Engineer: The target is a DUF1871 family protein from Clostridium, possibly just one domain of it: MEDRNGRINLIKVQKIINDWDPIGLMKHAPDDEYESEIIQIIHKLLDTDTVEELAKIIRDIFVQAFGEDMFCKTIEECMVVARNIMK

The starting binder is an antibody Fv: VH: QVQLVQSGAEVKKPGSSVKVSCKASGGTHSRYIFSWVRQAPGQGLEWMGGIILIDGTTNYAQKFQGRVTITADESTSTAYMELSSLRSEDTAVYYCARGFYYRGRSDGPDSIVMSIWGQGTTVTVSS VL: QSALTQPASVSASPGQSITISCTGTSSDIGYNGYVSWYQQHPGKAPKLLIFDDIPRPSGVSHRFSGSKSGNTASLTISGLQAEDEADYYCSSDASDGRIVFGTGTKVTVL

Co-folded model of the target and the binder:
Amino acid sequence: MEDRNGRINLIKVQKIINDWDPIGLMKHAPDDEYESEIIQIIHKLLDTDTVEELAKIIRDIFVQAFGEDMFCKTIEECMVVARNIMK
Amino acid sequence: QVQLVQSGAEVKKPGSSVKVSCKASGGTHSRYIFSWVRQAPGQGLEWMGGIILIDGTTNYAQKFQGRVTITADESTSTAYMELSSLRSEDTAVYYCARGFYYRGRSDGPDSIVMSIWGQGTTVTVSS
Amino acid sequence: QSALTQPASVSASPGQSITISCTGTSSDIGYNGYVSWYQQHPGKAPKLLIFDDIPRPSGVSHRFSGSKSGNTASLTISGLQAEDEADYYCSSDASDGRIVFGTGTKVTVL
């Protein structure tokens, strides 16, 4: 995984989100199914300073896309994902 | 929490049309699909069709093709279903449901799920 | 479009387990279709219980579980309770991209 200034990498974020698979789509869907959510995360990441801030953004993106009834991951779980993205 | 609020009950004569509305709280999203499902008295659920809210793409069950029109108003987050040439067998509760669209494997069909449902609208067709 | 076949009714005593079958064809369940299960109490809108034939959405009781093999999906309700008395519907995608519901099963708690 390349480490550059900004440390933003579509391939890295896609892998982290697909492995996490918070809705349960990845056993059947193509690898780019979460692409819309991933692009939104990357756009917000450029202006995001903390893991806590990114975790809330991730939660809000998935709740908006799928609803609270389908996205039920905790903020703590979102923070683990956010830490991995921001490494 | 998102709610779907449907328009009120209707009593219609055979041969007329009915238009039911379904307003969602909250905003729009490219994944949102509104489906219409009906249930005649004592009968099961029957999918009529659906619409992607943001771009207006529709899909109809073959049984209703030609009699049903599903539309949406993105600015108000409202979907509509109009059923024409009503008959007594169209007497039913009409539900709207919102869900999201996702893709199956590259060689499989696209899919939808109906995760949030409206309260239902009773349409009675009697002479 | 043919409805998926479910038993018309199933009954059991509180605390028992029941299984509801949902049988389709190679054009729906057998065509790699996703299966969902809905619960409907009298006079109420349906409620999504199971998304996909294995994973369950959060907030649904662990007493509900789903499985799928070939052209048949199953819903199991363990530890049956009075509030489980309802109608249950499966749904699947079809190979033409449309949705098909099952015929419905009335669950009675004795």

Where do they meet?

Analyst: On the target's stretch from L25 to E37, and on a second from Q64 to C72. Acidic residues such as E33 and D69 lie beside the hydrophobic L25, F66 and M70. Every structure and outcome here is a computed prediction, with no measurement behind it. H: and L: mark the antibody's heavy and light chains, each numbered sequentially, and target residues have no prefix. Each variant is compared with the baseline, the best design so far.

Engineer: What does H:Y102→W + H:S115→K do in CDR-H3?

Analyst: Predicted binding is greatly reduced. In the baseline, H:Y102 rests against L25, while H:S115 hydrogen-bonds to D69 and touches M70. The variant has no reliable pose. Lysine could in principle pair with D69, but both replacements are larger and may crowd the interface.

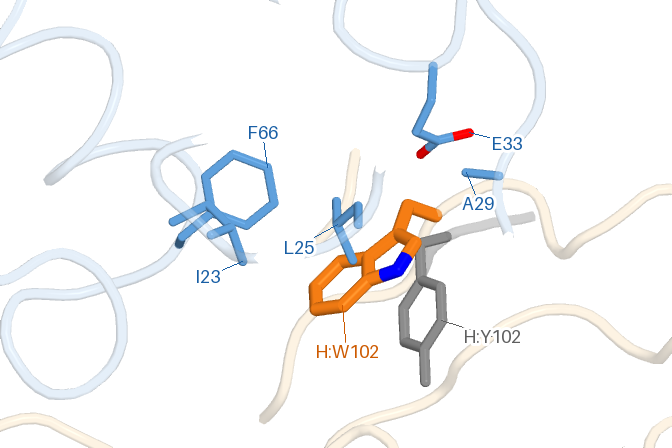
H:Y102→W overlaid on the baseline pose near L25, E33 and F66, with the old side chain gray, the new one orange and target residues blue. These views use one predicted model apiece and draw its polar contacts as dashes; a bond that most other predictions lack is treated as absent in the text.

Engineer: And H:R103→H + H:I116→W + L:P57→W?

Analyst: That is a much poorer predicted binder, with no dependable placement. H:R103 normally forms salt bridges with D32 and E33, which a shorter, mostly neutral histidine is unlikely to keep. The tryptophans also add bulk where H:I116 meets D69 and L:P57 meets M70, so the cause is uncertain.

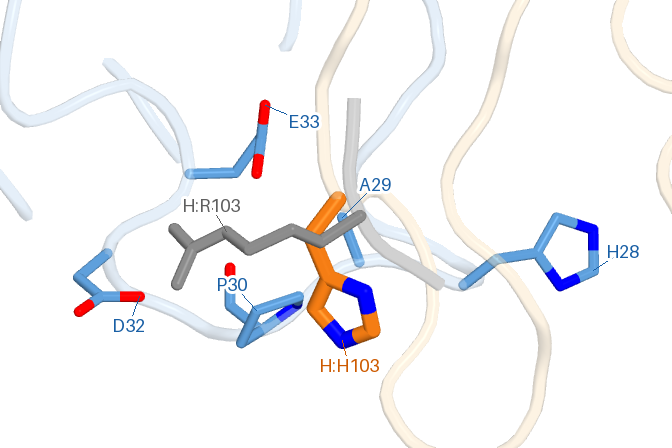
H:R103→H on the baseline pose, beside P30, D32 and E33.

Engineer: How about H:T28→I + H:H29→F + L:I54→L?

Analyst: Predicted binding falls sharply, and the complex is left unresolved. In CDR-H1, H:T28 grazes Q64 and H:H29 lies against Q64 and A65; L:I54 only brushes K27. Two polar side chains turning hydrophobic may suit the neighborhood of Q64 badly.

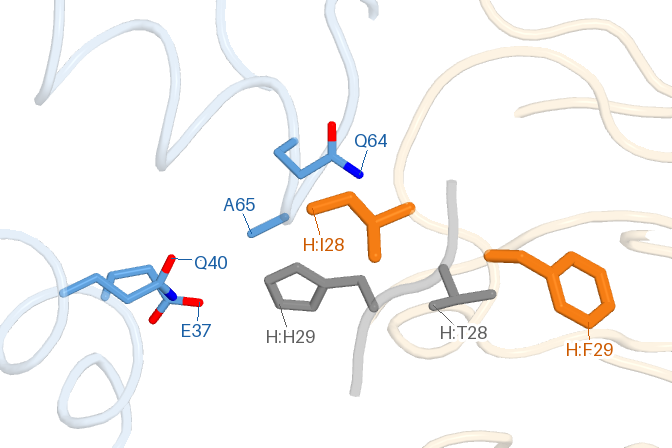
H:T28→I and H:H29→F on the baseline pose, near Q64 and A65.

Engineer: What comes of H:Y102→L + H:R103→Y + H:S115→K?

Analyst: A far poorer predicted binder, lacking a trustworthy pose. Three CDR-H3 contacts are altered together: the ring on L25, the positive charge at D32 and E33, and the hydroxyl by D69. Tyrosine cannot form arginine's salt bridges, which is one plausible cost.

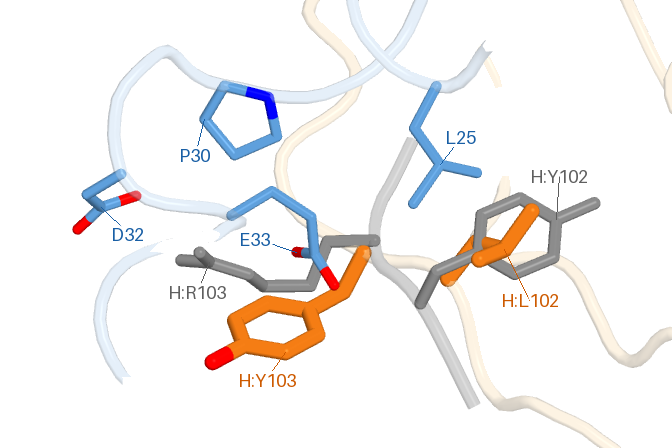
H:Y102→L and H:R103→Y on the baseline pose, with L25, D32 and E33.

Engineer: What about H:G27→A + H:T28→F + L:P55→L?

Analyst: Predicted binding is reduced. H:A27 makes no lasting contact, like the glycine before it, and H:F28 loses threonine's faint touch on Q64. In CDR-L2, L:L55 newly reaches G24, and elsewhere H:Y102 gains E33. However, L:F51 leaves L25 and the salt bridge from L:D52 to K27 breaks. Those losses seem to outweigh the gains.

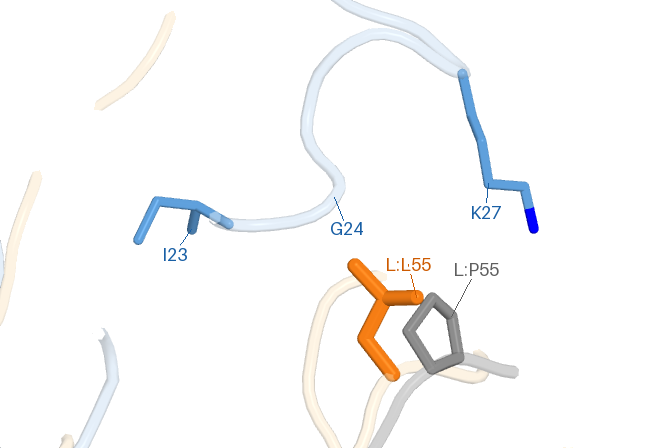
L:P55→L beside I23, G24 and K27.

Engineer: How does H:G104→D + L:D52→K fare?

Analyst: It is a much poorer predicted binder, and its position is uncertain. Lysine replaces the acidic partner of K27, probably turning attraction into repulsion. In CDR-H3, aspartate also brings a charge to where H:G104 skims H28, A29 and P30.

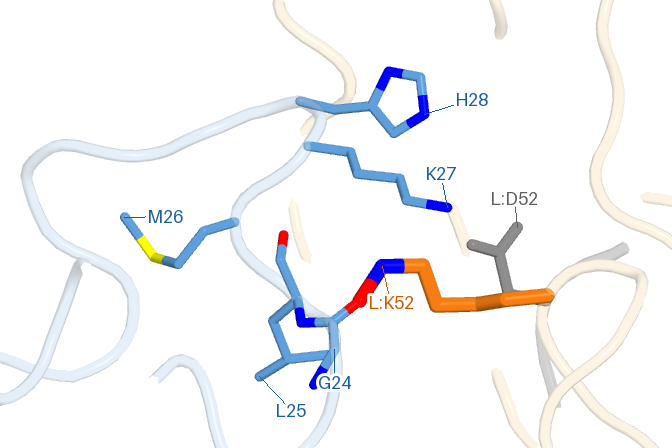
L:D52→K near the target loop from G24 to H28.

Engineer: And H:S30→K + H:G104→E?

Analyst: Predicted binding drops steeply, with no credible pose. H:S30 has no persistent contact to lose, so I suspect the glutamate, whose charge may be unwelcome against the largely nonpolar A29 and P30. An effect of lysine on CDR-H1 remains possible.

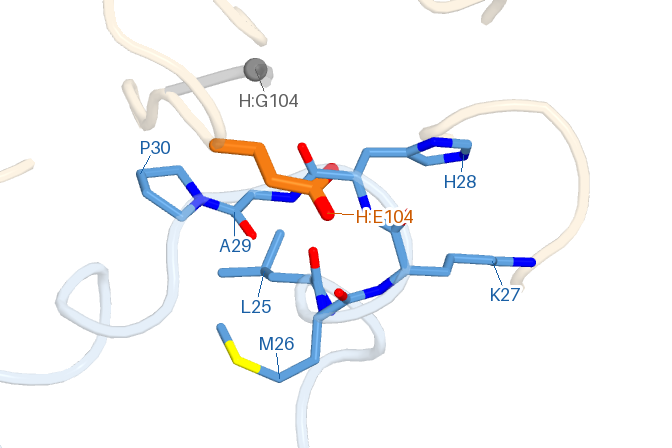
H:G104→E on the baseline pose, near H28, A29 and P30.

Engineer: What happens with H:R31→K + H:S115→N?

Analyst: Predicted binding is greatly reduced, and no clear pose emerges. In CDR-H1, H:R31 forms salt bridges with E33 and E37, hydrogen-bonds to the E33 backbone and leans on A65 and F66. Lysine keeps the charge but lacks the flat guanidinium group that can serve several partners. Asparagine may separately disturb the bond to D69.

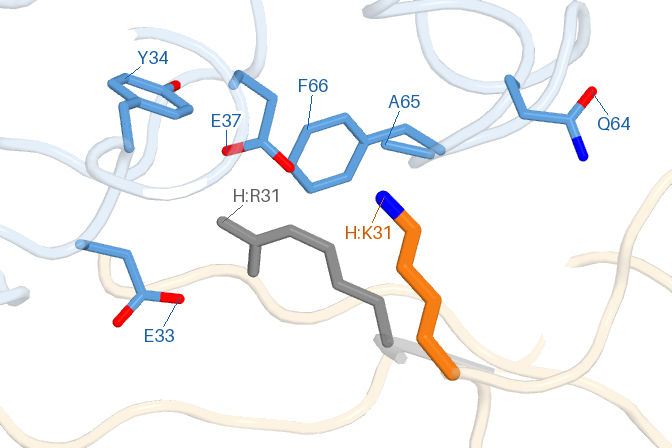
H:R31→K on the baseline pose, among E33, E37, A65 and F66.

Engineer: What of H:H29→F + L:D52→N?

Analyst: This is a far poorer predicted binder, with no settled orientation. Asparagine resembles aspartate in shape but cannot form the salt bridge to K27. Phenylalanine keeps a ring by Q64 and A65 but drops histidine's polarity. Either could be responsible.

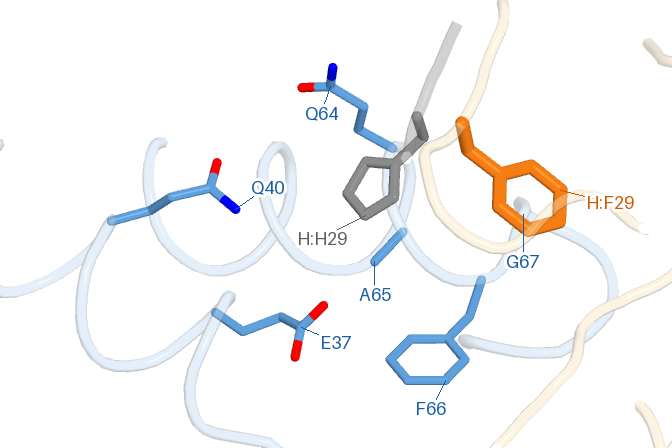
H:H29→F beside Q64, A65 and F66.

Engineer: And H:H29→F + H:R103→Y + L:Y34→L?

Analyst: Predicted binding is much reduced, without a reliable complex. The first two mutations have appeared only in poorer variants, and they alter the contacts at Q64 and at D32 and E33. The third removes the CDR-L1 ring lying against H28, which leucine may cover less well.

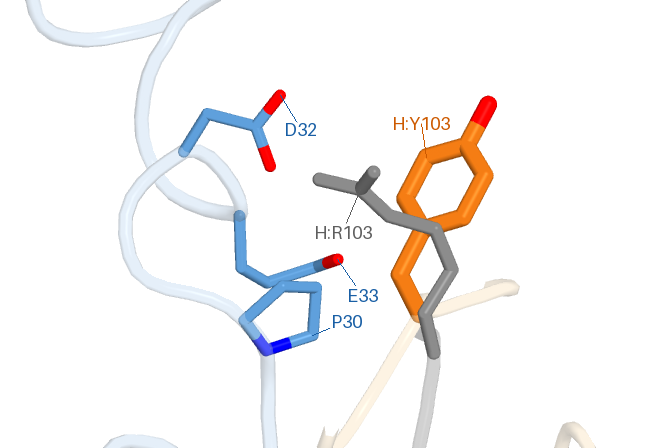
H:R103→Y on the baseline pose, facing P30, D32 and E33.

Engineer: How does H:S30→G + H:R31→L + H:Y102→R turn out?

Analyst: As a much poorer predicted binder that cannot be placed with confidence. Leucine might still touch A65 and F66, but it offers no charge to E33 and E37. Arginine replaces the ring on L25, and glycine may loosen CDR-H1.

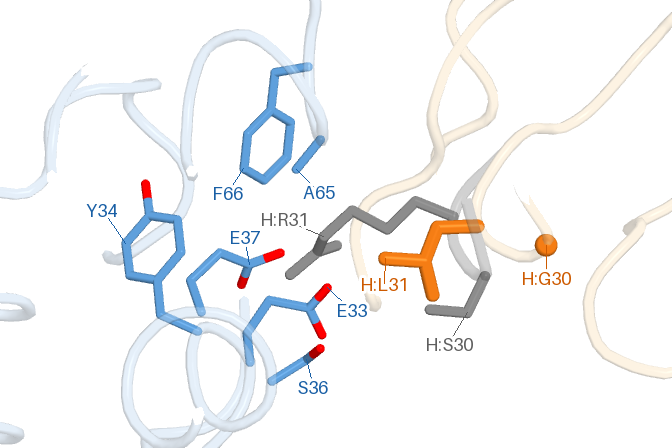
H:S30→G and H:R31→L on the baseline pose, near E33, E37 and F66.

Engineer: What does H:R31→S + L:P55→E give?

Analyst: A large reduction in predicted binding, and no dependable pose. Serine is neutral and probably too short to span E33, E37 and F66. L:P55 has no lasting contact, which points toward the lost arginine, although replacing a proline can reshape a loop.

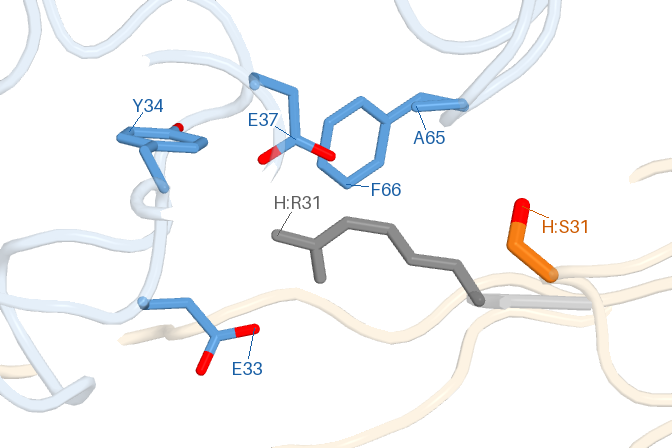
H:R31→S on the baseline pose, with E33, E37 and F66.

Engineer: And L:Y34→F + L:D93→S?

Analyst: Predicted binding is improved, and both mutations enter the baseline. L:F34 keeps tyrosine's contact with H28 and adds L25. Shedding the hydroxyl plausibly lets the ring settle against that hydrophobic side chain. Position L:93, in CDR-L3, has no steady contact before or after, but removing its charge could help indirectly, so the credit stays with the pair.

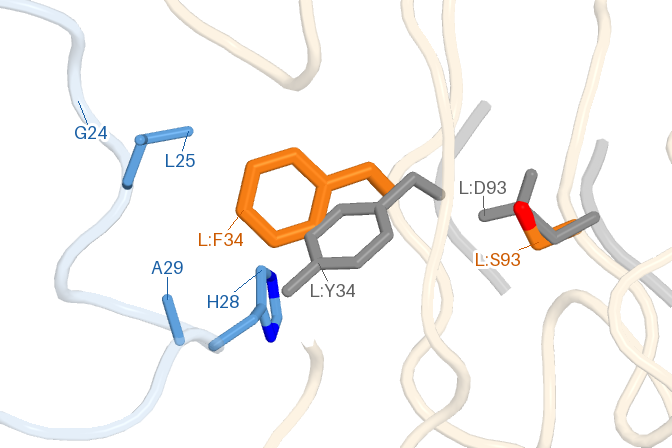
L:Y34→F and L:D93→S, shown with L25 and H28.

Engineer: From that baseline, what about H:Y102→T + H:G104→P?

Analyst: It is a far poorer predicted binder, and the pose is unresolved. Threonine may be too short to reach L25 as tyrosine does. Proline restricts the backbone where glycine skims H28 and P30, and could bend CDR-H3 out of shape.

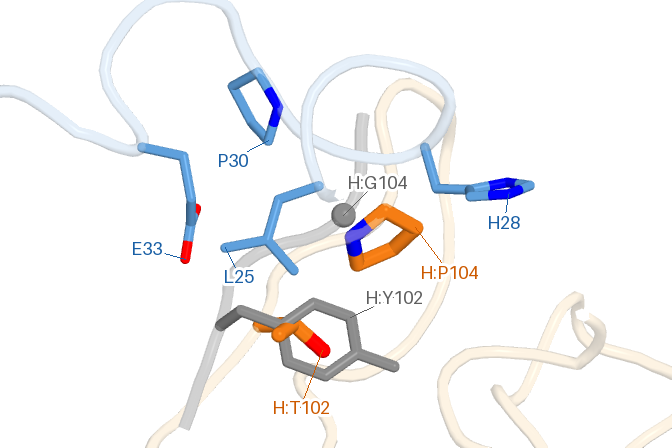
H:Y102→T and H:G104→P near L25, H28 and P30.

Engineer: And H:H29→W + H:R103→N + L:F34→N?

Analyst: Predicted binding is sharply reduced, with no convincing placement. The asparagines remove both the charge facing D32 and E33 and the ring against L25 and H28, while tryptophan adds bulk by Q64 and A65. Their separate costs cannot be told apart.

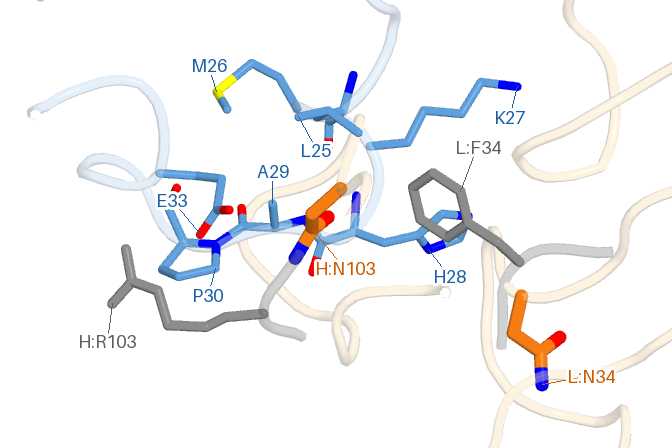
H:R103→N and L:F34→N on the baseline pose, with L25, H28 and E33.

Engineer: How does H:Y102→R + H:G104→S do?

Analyst: It is a much poorer predicted binder. H:R102 retains L25 and adds A29 and E33, without a salt bridge, while H:S104 grazes H28 and P30 just as glycine does. L:S58 picks up C72, but L:F34 and L:F51 both lose L25, and H:R31 loses A65. Arginine may unsettle the aromatic cluster around L25, even while touching more residues itself.

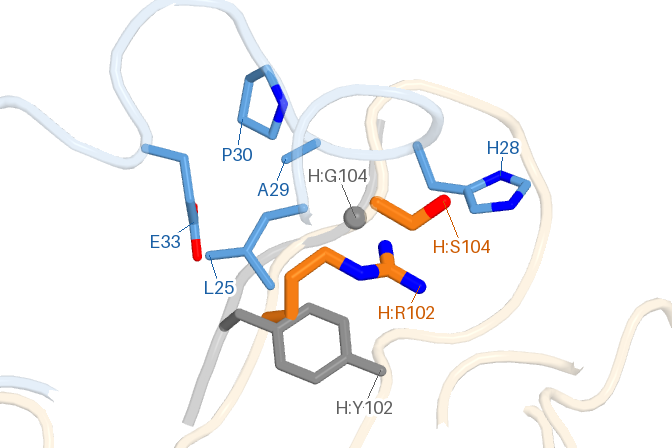
H:Y102→R and H:G104→S among L25, H28, A29 and E33.

Engineer: What about H:G104→L + L:Y31→R + L:S95→G?

Analyst: This is a better predicted binder, and all three mutations join the baseline. Where glycine only skims H28 and P30, H:L104 packs against H28. So there is room for a side chain, and a nonpolar one may suit that ring better than the acidic or small polar ones do. Neither L:31 in CDR-L1 nor L:95 in CDR-L3 holds a contact before or after, though indirect contributions are possible.

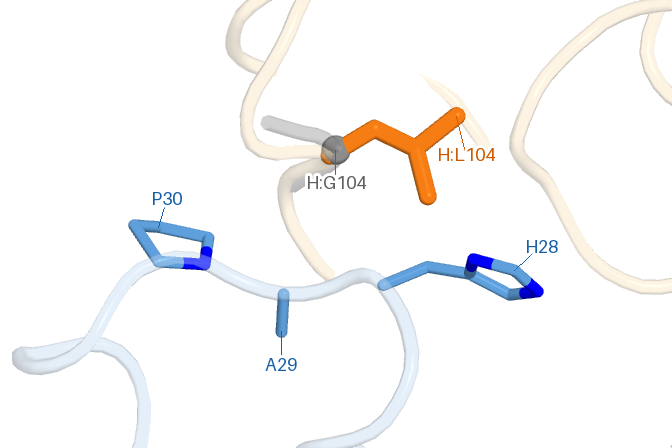
H:G104→L beside H28, A29 and P30.

Engineer: And H:H29→L + H:S115→N + L:F34→Y?

Analyst: Predicted binding is greatly reduced, with no reliable pose. Tyrosine restores the hydroxyl where L:F34 now meets L25, K27 and H28, and leucine removes the ring by Q64 and A65. H:S115 only brushes D69 and M70 in this baseline, but asparagine could crowd them. The starting design docks with that tyrosine, so the other mutations probably matter too.

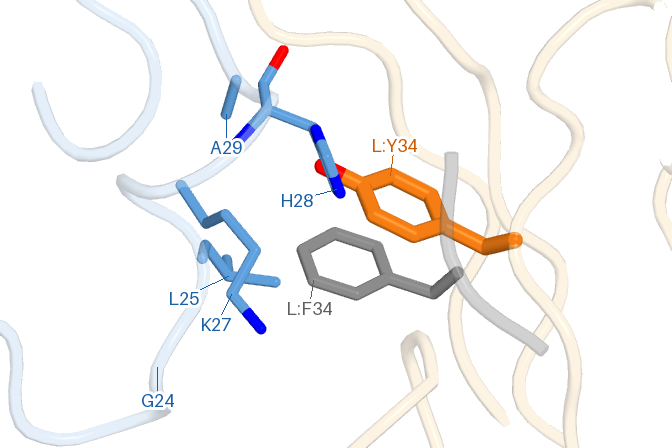
L:F34→Y on the baseline pose, near L25, K27 and H28.

Engineer: Which design is best overall?

Analyst: The one carrying H:G104→L + L:Y31→R + L:Y34→F + L:D93→S + L:S95→G. It is a far better predicted binder than the start, with a moderately confident interface. Its sequence is: VH: QVQLVQSGAEVKKPGSSVKVSCKASGGTHSRYIFSWVRQAPGQGLEWMGGIILIDGTTNYAQKFQGRVTITADESTSTAYMELSSLRSEDTAVYYCARGFYYRLRSDGPDSIVMSIWGQGTTVTVSS VL: QSALTQPASVSASPGQSITISCTGTSSDIGRNGFVSWYQQHPGKAPKLLIFDDIPRPSGVSHRFSGSKSGNTASLTISGLQAEDEADYYCSSSAGDGRIVFGTGTKVTVL

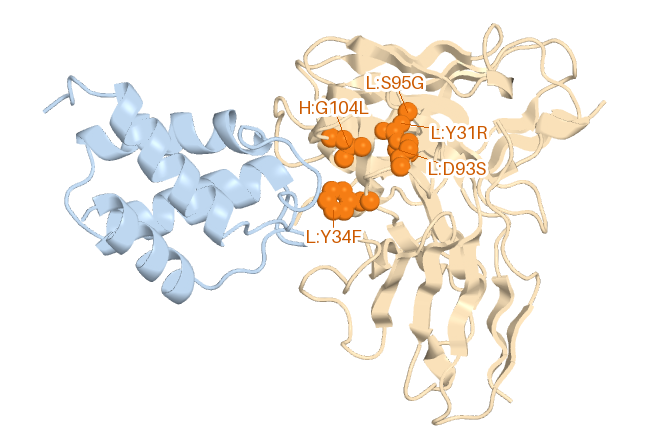
The whole final complex, with the target pale blue, the binder pale orange and the side chains that differ from the start as orange spheres.

Engineer: What does this target want from a binder?

Analyst: The predictions favor arginines at H:31 and H:103, facing the acidic D32, E33 and E37, and aspartate at L:52 opposite K27. They favor aromatic rings on the hydrophobic patches: H:Y102 and L:F34 on L25, H:F100 on F66 and M70, and the framework residue L:F51 on M70. H:H29 and H:Y32 hold the edge at Q64.

The loop around H28 appears to suit nonpolar packing from H:L104 and L:F34, together with hydrogen bonds. In the final model, H:R105 bonds to the backbone from M26 to A29, and the backbone of L:G33 bonds to H28.

The predictions argue against disturbing the salt bridges, even with similar residues, and against replacing H:H29 or H:Y102, enlarging H:S115, or putting an acid or proline at H:104. Since every variant combines mutations, these are patterns rather than isolated effects. The favored designs keep the charged anchors and add modest hydrophobic contact around L25 and H28.